# Reading a nanobody interface with an oligoadenylate synthase

Target, 2'-5'-oligoadenylate synthase 1-like isoform X1 from Euteleostomi (possibly one domain): MGVPGVHNCRGSFLIPRCQLRQCGPGASSCHNSSQIRSSLMVAGSTCLLADLKLHLYRKLHLCNDSDEAQLCALALLPYQVDFVKASVSRVKELIRLMMHWFKTSFASTTEENKFRRLPSSYTVELLTIYIWERAEKPLFFSLVQGMRAVLKLLVRYAEIDVVWHRHYHRKFPIFVKVYQKHTRLFILDPVNPTINVCDTCNAWDEVAHVARRSLLKPLFSRVRAEPPWLFTNDW

Starting nanobody: QVQLVESGGGLVQAGDSLRLSCAASGRTDDIFYMGWFRQAPGKERERVASINRSGNTIDYADSVKGRFTISRDNAKRTLYLQMNTLKPEDTAVYYCAALGPGSRIYWGQGTQVTVSS

Computed backbone of the complex, before any changes:
Amino acid sequence: MGVPGVHNCRGSFLIPRCQLRQCGPGASSCHNSSQIRSSLMVAGSTCLLADLKLHLYRKLHLCNDSDEAQLCALALLPYQVDFVKASVSRVKELIRLMMHWFKTSFASTTEENKFRRLPSSYTVELLTIYIWERAEKPLFFSLVQGMRAVLKLLVRYAEIDVVWHRHYHRKFPIFVKVYQKHTRLFILDPVNPTINVCDTCNAWDEVAHVARRSLLKPLFSRVRAEPPWLFTNDW
Amino acid sequence: QVQLVESGGGLVQAGDSLRLSCAASGRTDDIFYMGWFRQAPGKERERVASINRSGNTIDYADSVKGRFTISRDNAKRTLYLQMNTLKPEDTAVYYCAALGPGSRIYWGQGTQVTVSS
């Protein structure tokens, strides 16, 4: 096996396991800091991202300094983009639809921003992905049905409690520390376990109001929850 | 339309307390944010504190954290600002503000607060 020996820093022999993500318990130890040596050039970014995330999580857990925590958060920002980019094509269409709704629904000027802080675009993207996952990850679905489901969640914003357990190992001290103290309204960033993305927003009452009015528009007048959206019937 | 009327301003000495009130009238059911802003002579109007309808999100300017408390009584349609440990730097006209549908901001006419040393 000439390739495995030469490619140890690239990890080509182990690439399929690293690229499969969410490996079992043994694979989790396989993906830790030791996988950094396996190679960026062939192994793909998935193994590198997991190793870097573990390193940053350990630094965040041990960090006593807000400046160091900010630097770790900055280093994690590209993974936020990657989390959204990993969505399947149909979900990205729904995300674009929800982004259009959000941008056209809320005028924002410098003066209002001193008074009001809207949810970030990232927050809307996360809730859209969450709703799709709650619907059991359909590959094909009606965009109007999906939009309706996201809007109904926004109406019920006070009940939001969203955590991507797959993206955090429950044994990581930083995740346990944050998770034990959380209360609703809560969206734990799937990339940075120290951030509730809801903490900076004071606009949820307005967002819920606009979502409620949007659900009354003709676009939704004959739209009812159908599989896989039946979980919204009680909403 | 929404009308906002402030009261409770006055002249006090450093270290004193004041409580401002803001009575809201008109179509208040669509008011999602209320807040207090202030404008000192020669300066731009700045946010002092804000509160959302449910009361679960409250923001303070750094200069007033720990000294001022904003509260809201939705049944009485009244916004309050309890100002403790007042400093001369707090001297300003204090405005009640509300942000409603369509991102329109409604302002009161203001109440003067003067803190002498």

The target site combines loop residues, including Glu112, Asn113, Phe115, Arg116, Arg117 and Asn202, with helical residues, including Tyr157, Asp205, Glu206, His209 and Arg213. Numbering runs sequentially along each chain, without an antibody scheme.

All structures and outcomes here are computed, not measured. Each trial changes the incumbent, the best nanobody so far, and is judged against it.

## Trial 1: F32L/Y33L/L99R

In the binder's CDR1, Phe32 rests against target Asp205, Glu206 and His209, while Tyr33 lies along Phe115, Arg116, Asn202 and Ala203 and hydrogen-bonds to Glu206. Binder Leu99, in CDR3, touches target Glu112, Phe115 and Arg116. What follows from replacing all three?

Result: The modelled interface deteriorates sharply. No reliable pose emerges, and no single change can be blamed.

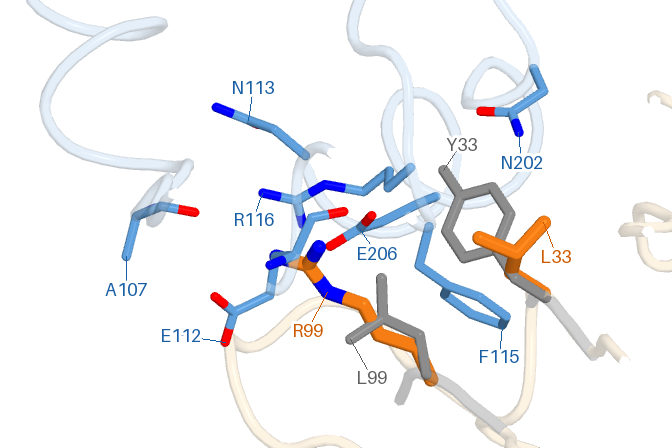
Y33L and L99R overlaid on the earlier pose near target Phe115, Arg116 and Glu206, with old side chains gray, new ones orange and target residues blue. Each close-up shows one of several predicted models, with close polar atoms joined by dashes; a bond that most other predictions lack is treated as absent in the text.

## Trial 2: P101L

Binder Pro101, in CDR3, has no consistent contact with the target. How does leucine fare here?

Result: Computed binding goes up, and P101L joins the incumbent. Leu101 meets target Arg213, probably because its side chain reaches surface that proline's ring cannot.

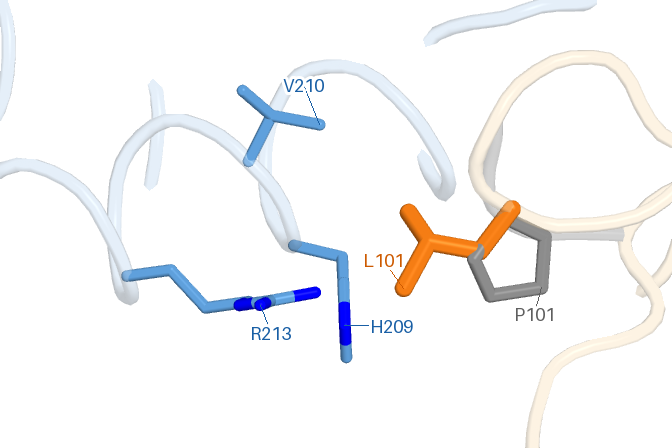
P101L beside target His209, Val210 and Arg213.

## Trial 3: Y33R/R53K/L99F

Binder Tyr33 and Leu99 both touch target Phe115 and Arg116, while Arg53 in CDR2 only grazes target Asp205. What do these replacements do?

Result: They are predicted to weaken binding greatly. The pose shifts, and binder Arg33 and Phe99 keep target Phe115 but lose Arg116, which may outweigh gains such as Lys53's backbone hydrogen bond to target Asp205. Individual effects remain unresolved.

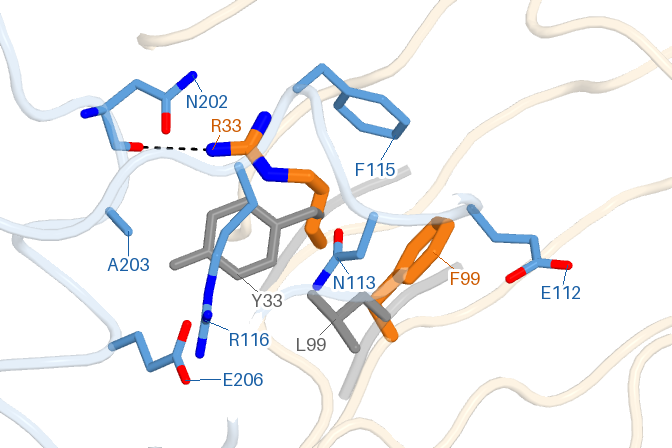
Y33R and L99F near target Phe115, Arg116 and Asn202.

## Trial 4: F32Y/D59G/L99M

Binder Asp59, in CDR2, forms a salt bridge with target Arg117. Phe32 lies on the target's Asp205 helix, and Leu99 on its Phe115 loop. How does this combination compare?

Result: Computed binding drops steeply, with no dependable pose. Glycine cannot form the salt bridge, a plausible cost that this trial does not isolate.

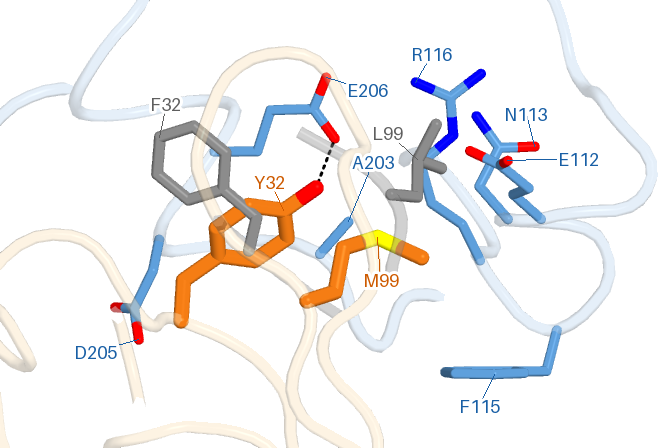
F32Y and L99M near target Phe115, Arg116, Asp205 and Glu206.

## Trial 5: Y33L

Binder Tyr33 spans the target's Phe115 and Asn202 loops and hydrogen-bonds to Glu206. What happens when it alone becomes leucine?

Result: Predicted binding is about level, so the incumbent stays. Leu33 keeps target Phe115, Arg116 and Asn202 but loses Ala203 and Glu206. The pose shifts, and new hydrogen bonds from CDR2 to target Asp205 may compensate.

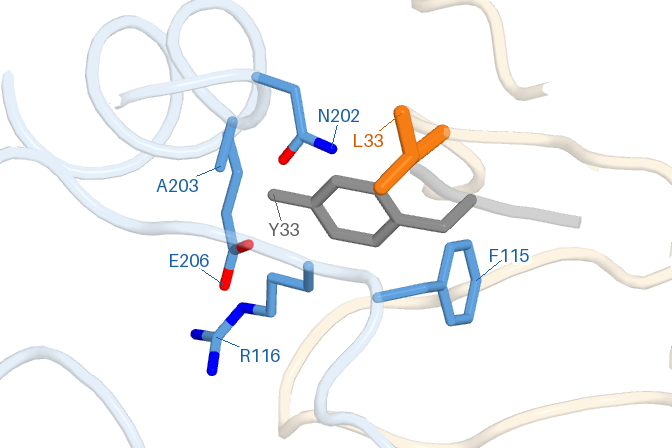
Y33L among target Phe115, Arg116, Asn202 and Glu206.

## Trial 6: L99R

Binder Leu99 sits against target Glu112, Phe115 and Arg116. What does arginine do by itself?

Result: It is expected to hurt badly. Arg99 trades target Glu112 for Asn113 and puts its positive charge near target Arg116. Repulsion probably contributes, and this change may account for much of the loss in trial 1.

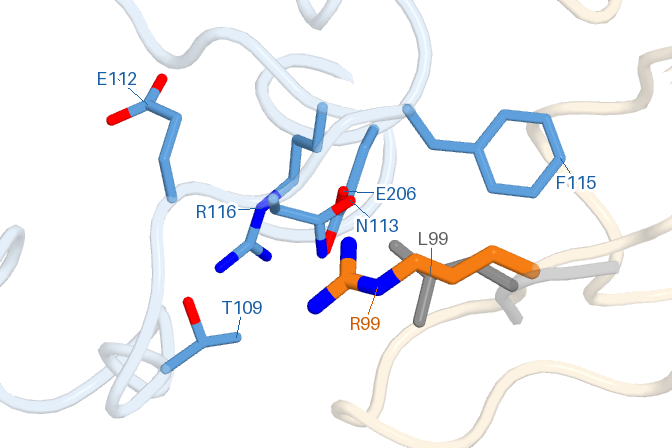
L99R near target Asn113, Phe115 and Arg116.

## Trial 7: S103R

Binder Ser103, in CDR3, touches target Glu112. How does a long, positive side chain compare?

Result: The modelled interface deteriorates. Arg103 touches target Ala107 and Glu112 without forming a salt bridge. Its bulk or the nearby target Arg116 could matter, but the contacts leave the cause unclear.

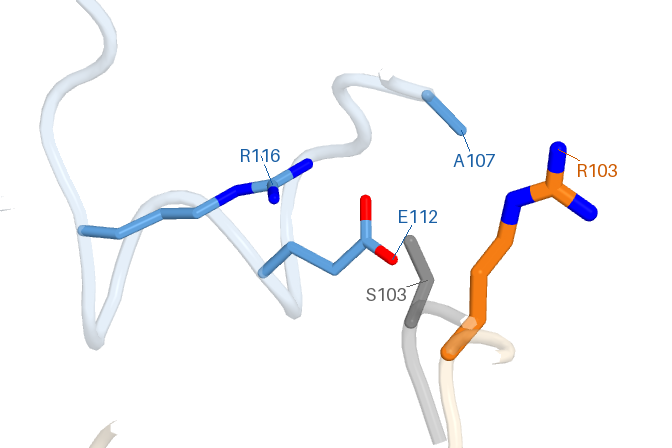
S103R with target Ala107, Glu112 and Arg116.

## Trial 8: F32N/D59Y/S103H

Binder Phe32 covers target Asp205, Glu206 and His209, Asp59 pairs with Arg117, and Ser103 touches Glu112. What is the combined effect?

Result: Computed binding falls a long way, and the pose is uncertain. As in trial 4, Phe32 and Asp59 change together, so their importance cannot be separated.

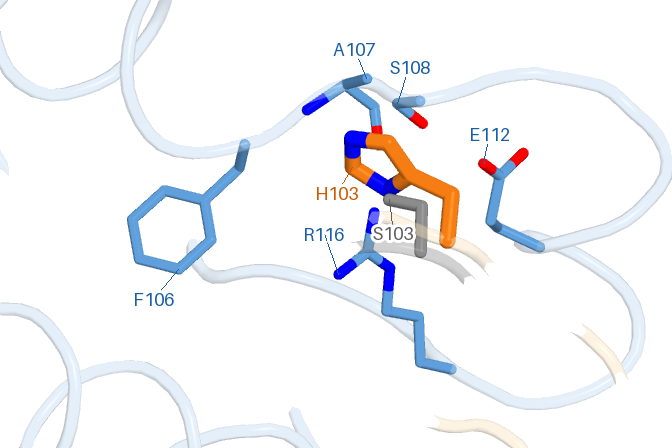
S103H overlaid on the earlier pose near target Ala107, Glu112 and Arg116.

## Trial 9: L99M

Methionine is longer and more flexible than binder Leu99, which touches target Glu112, Phe115 and Arg116. Does the difference matter?

Result: The change is predicted to weaken binding. Like arginine, Met99 swaps target Glu112 for Asn113, and binder Ser103 also loses Glu112. Methionine is neutral, so length or shape probably matters here as well as charge.

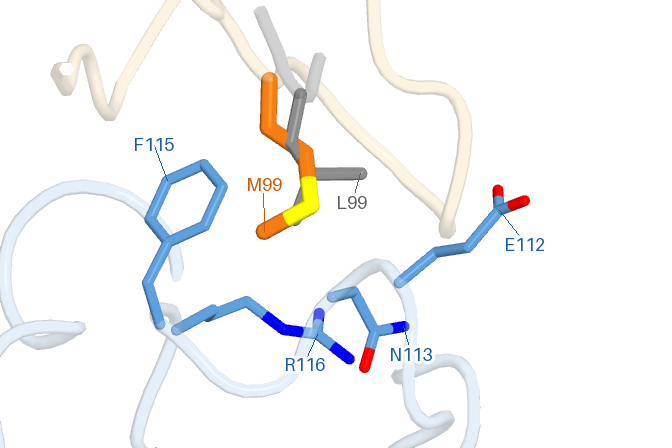
L99M beside target Glu112, Asn113, Phe115 and Arg116.

## Trial 10: T57S

Binder Thr57, in CDR2, rests on target Asn202. What comes of removing its methyl group?

Result: The modelled interface improves, and T57S is carried forward. Ser57 keeps target Asn202 and hydrogen-bonds to Arg117, perhaps because its hydroxyl turns more freely. Binder Ser103 gains a hydrogen bond to target Arg116, although Ser54 loses its backbone bond to Asp205.

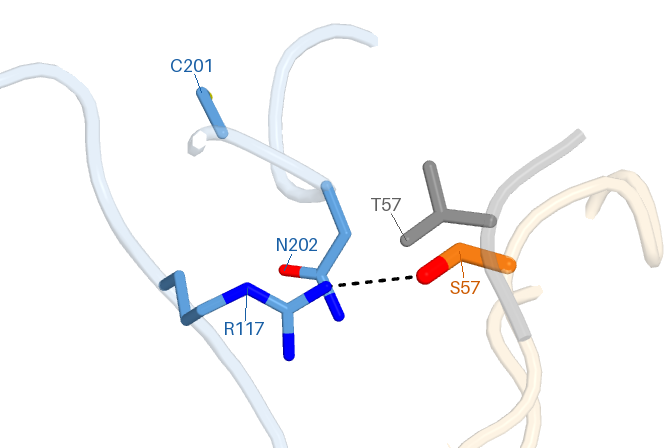
T57S near target Arg117, Cys201 and Asn202.

## Trial 11: Y33I/N52D/L99T

Binder Tyr33 and Leu99 share target Phe115 and Arg116, and Asn52 in CDR2 hydrogen-bonds to the backbone of target Asn202. How do two smaller, branched residues and an acid fare?

Result: Together they are predicted to strengthen binding, and all enter the incumbent. Ile33 retains tyrosine's contacts except target Glu206. Thr99 keeps target Phe115 and Arg116 and hydrogen-bonds to Asn113. Asp52 lies against target Asp205 despite their like charges.

Binder Ser50 now reaches target Phe115, and Arg53 and Ser54 hydrogen-bond to Asp205 and Tyr157 respectively, while Ser57 loses Arg117. Smaller side chains may let the loops settle better, but the credit belongs to the group.

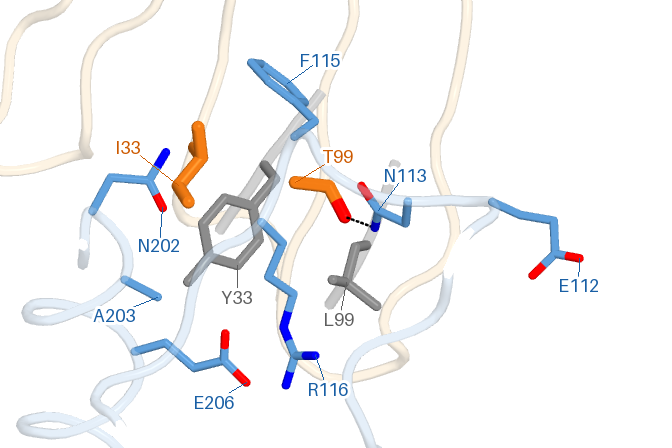
Y33I and L99T among target Asn113, Phe115, Arg116 and Asn202.

## Trial 12: I33L/S57T/G100L

Binder Ile33 touches target Phe115, Arg116, Asn202 and Ala203, and Ser57 touches Asn202. The backbone of Gly100, in CDR3, hydrogen-bonds to target Arg116. Where do these changes lead?

Result: Computed binding barely moves, and the incumbent stands. Leu33 loses target Ala203, Thr57 keeps Asn202, and Leu100 finds no lasting partner. New contacts from binder Asp52 to target Ala203 and the Trp204 backbone may offset the losses.

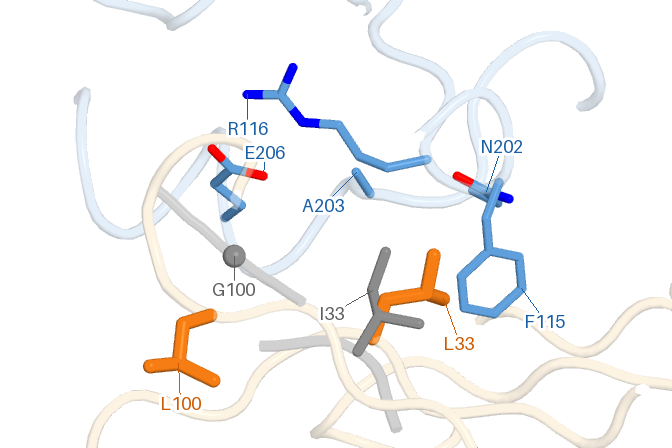
I33L and G100L near target Phe115, Arg116 and Asn202.

## Trial 13: D52K

Binder Asp52 sits against the likewise negative target Asp205. What does reversing its charge do?

Result: The change is expected to hurt severely, and no trustworthy pose remains. Simple charge pairing would suggest the opposite. Lysine may be too long for this spot, though no contacts are available to confirm that.

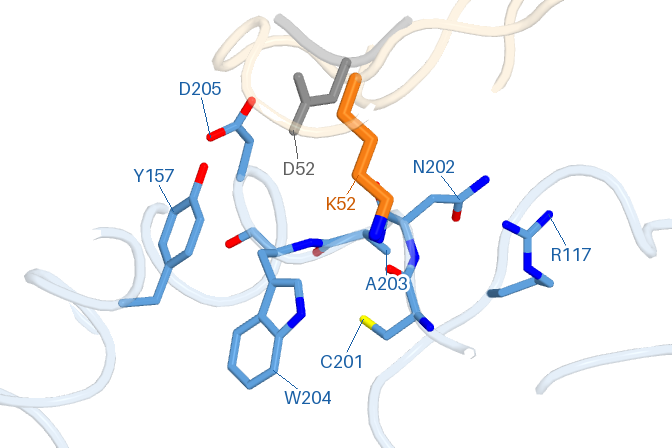
D52K overlaid on the earlier pose near target Arg117, Asn202 and Asp205.

## Trial 14: N56L/T99I/S103Q

Binder Asn56, in CDR2, hydrogen-bonds to target Tyr157. Thr99 bonds to target Asn113, and Ser103 to Asn113 and Arg116. How do the substitutes compare?

Result: The modelled interface deteriorates markedly. Leu56 touches target Ala158 and Leu185, and Ile99 touches Asn113 and Phe115, but neither side chain can hydrogen-bond. Gln103 bonds to target Ala107, Ser108 and Asn113 but no longer to Arg116. The lost polar links are a likely shared cause.

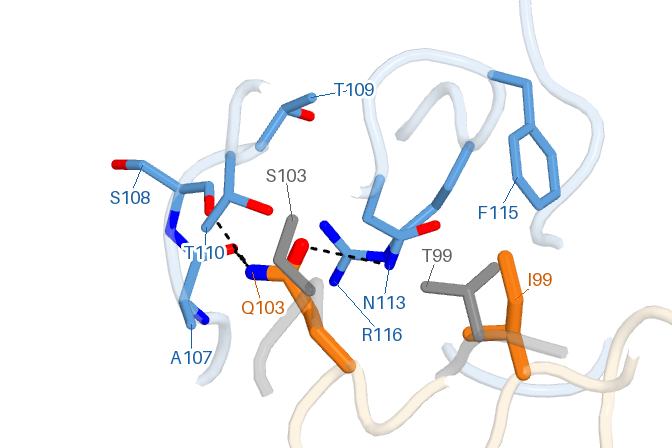
T99I and S103Q near target Ala107, Asn113, Phe115 and Arg116.

## Trial 15: S54Y

Binder Ser54, in CDR2, hydrogen-bonds to target Tyr157 and Asp205. What happens with an aromatic ring here?

Result: Predicted binding is essentially unchanged, and serine stays. Tyr54 keeps the backbone bond to target Asp205 and leans against that residue. This packing, with added contacts from binder Asp52, may balance the lost side-chain bonds.

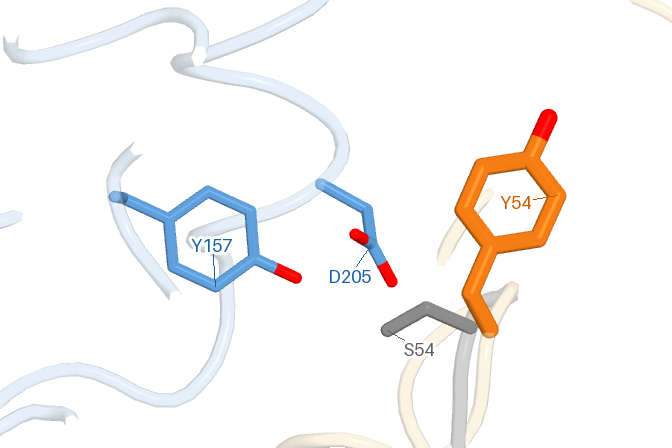
S54Y with target Tyr157 and Asp205.

## Trial 16: F32L/D52N/R104G

Binder Phe32 covers target Asp205, Glu206 and His209, and Asp52 adjoins Asp205. Arg104, in CDR3, just brushes target Asn113. How does this set fare?

Result: Computed binding goes down sharply. Asn52 hydrogen-bonds to target Asp205, but Leu32 loses His209, and binder Thr99, Gly100 and Ser103 all lose links to target Arg116. Gly104 still brushes Asn113 and may loosen CDR3, though no change is isolated.

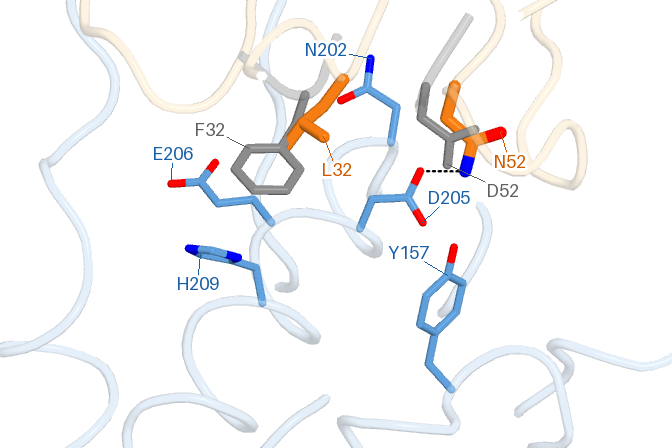
F32L and D52N near target Asp205, Glu206 and His209.

## What this target wants from a binder

The best design comes from trial 11 and carries Y33I/N52D/T57S/L99T/P101L. It is predicted to bind far better than the start, with a confidently modelled interface.

Final nanobody: QVQLVESGGGLVQAGDSLRLSCAASGRTDDIFIMGWFRQAPGKERERVASIDRSGNSIDYADSVKGRFTISRDNAKRTLYLQMNTLKPEDTAVYYCAATGLGSRIYWGQGTQVTVSS

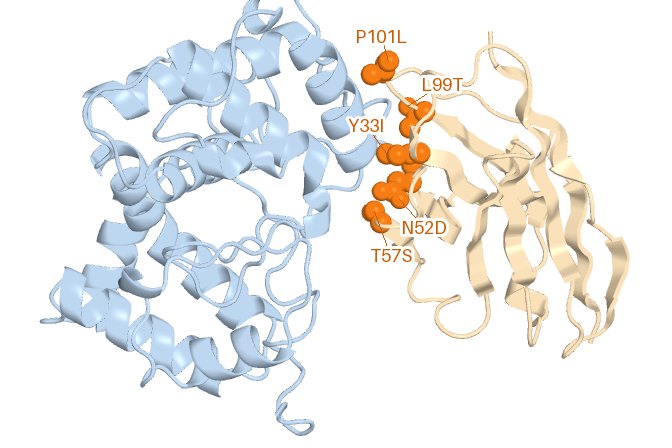
The final complex, with the target pale blue, the binder pale orange and the changed side chains as orange spheres.

Around target Phe115 and Arg116, the predictions favor compact side chains. Binder Ile33, Phe37 and Ser50 pack against Phe115, and position 33 need not be aromatic. Binder Thr99, the Gly100 backbone and Ser103 supply hydrogen bonds to target Asn113 or Arg116.

On the target's Asp205 helix, they favor leucine at binder position 101, which ends up against Glu206 and His209 alongside binder Phe32. In CDR2, they favor serine at 57 and polar groups facing target Tyr157 and Asp205, with Asp52 accepted and tyrosine tolerated at 54. Phe32 and the salt bridge from binder Asp59 to target Arg117 look worth keeping, although neither is tested alone.

The predictions argue against arginine or methionine at binder position 99, arginine at 103 and lysine at 52. Long side chains fare poorly at these positions, even when an opposite charge lies close by.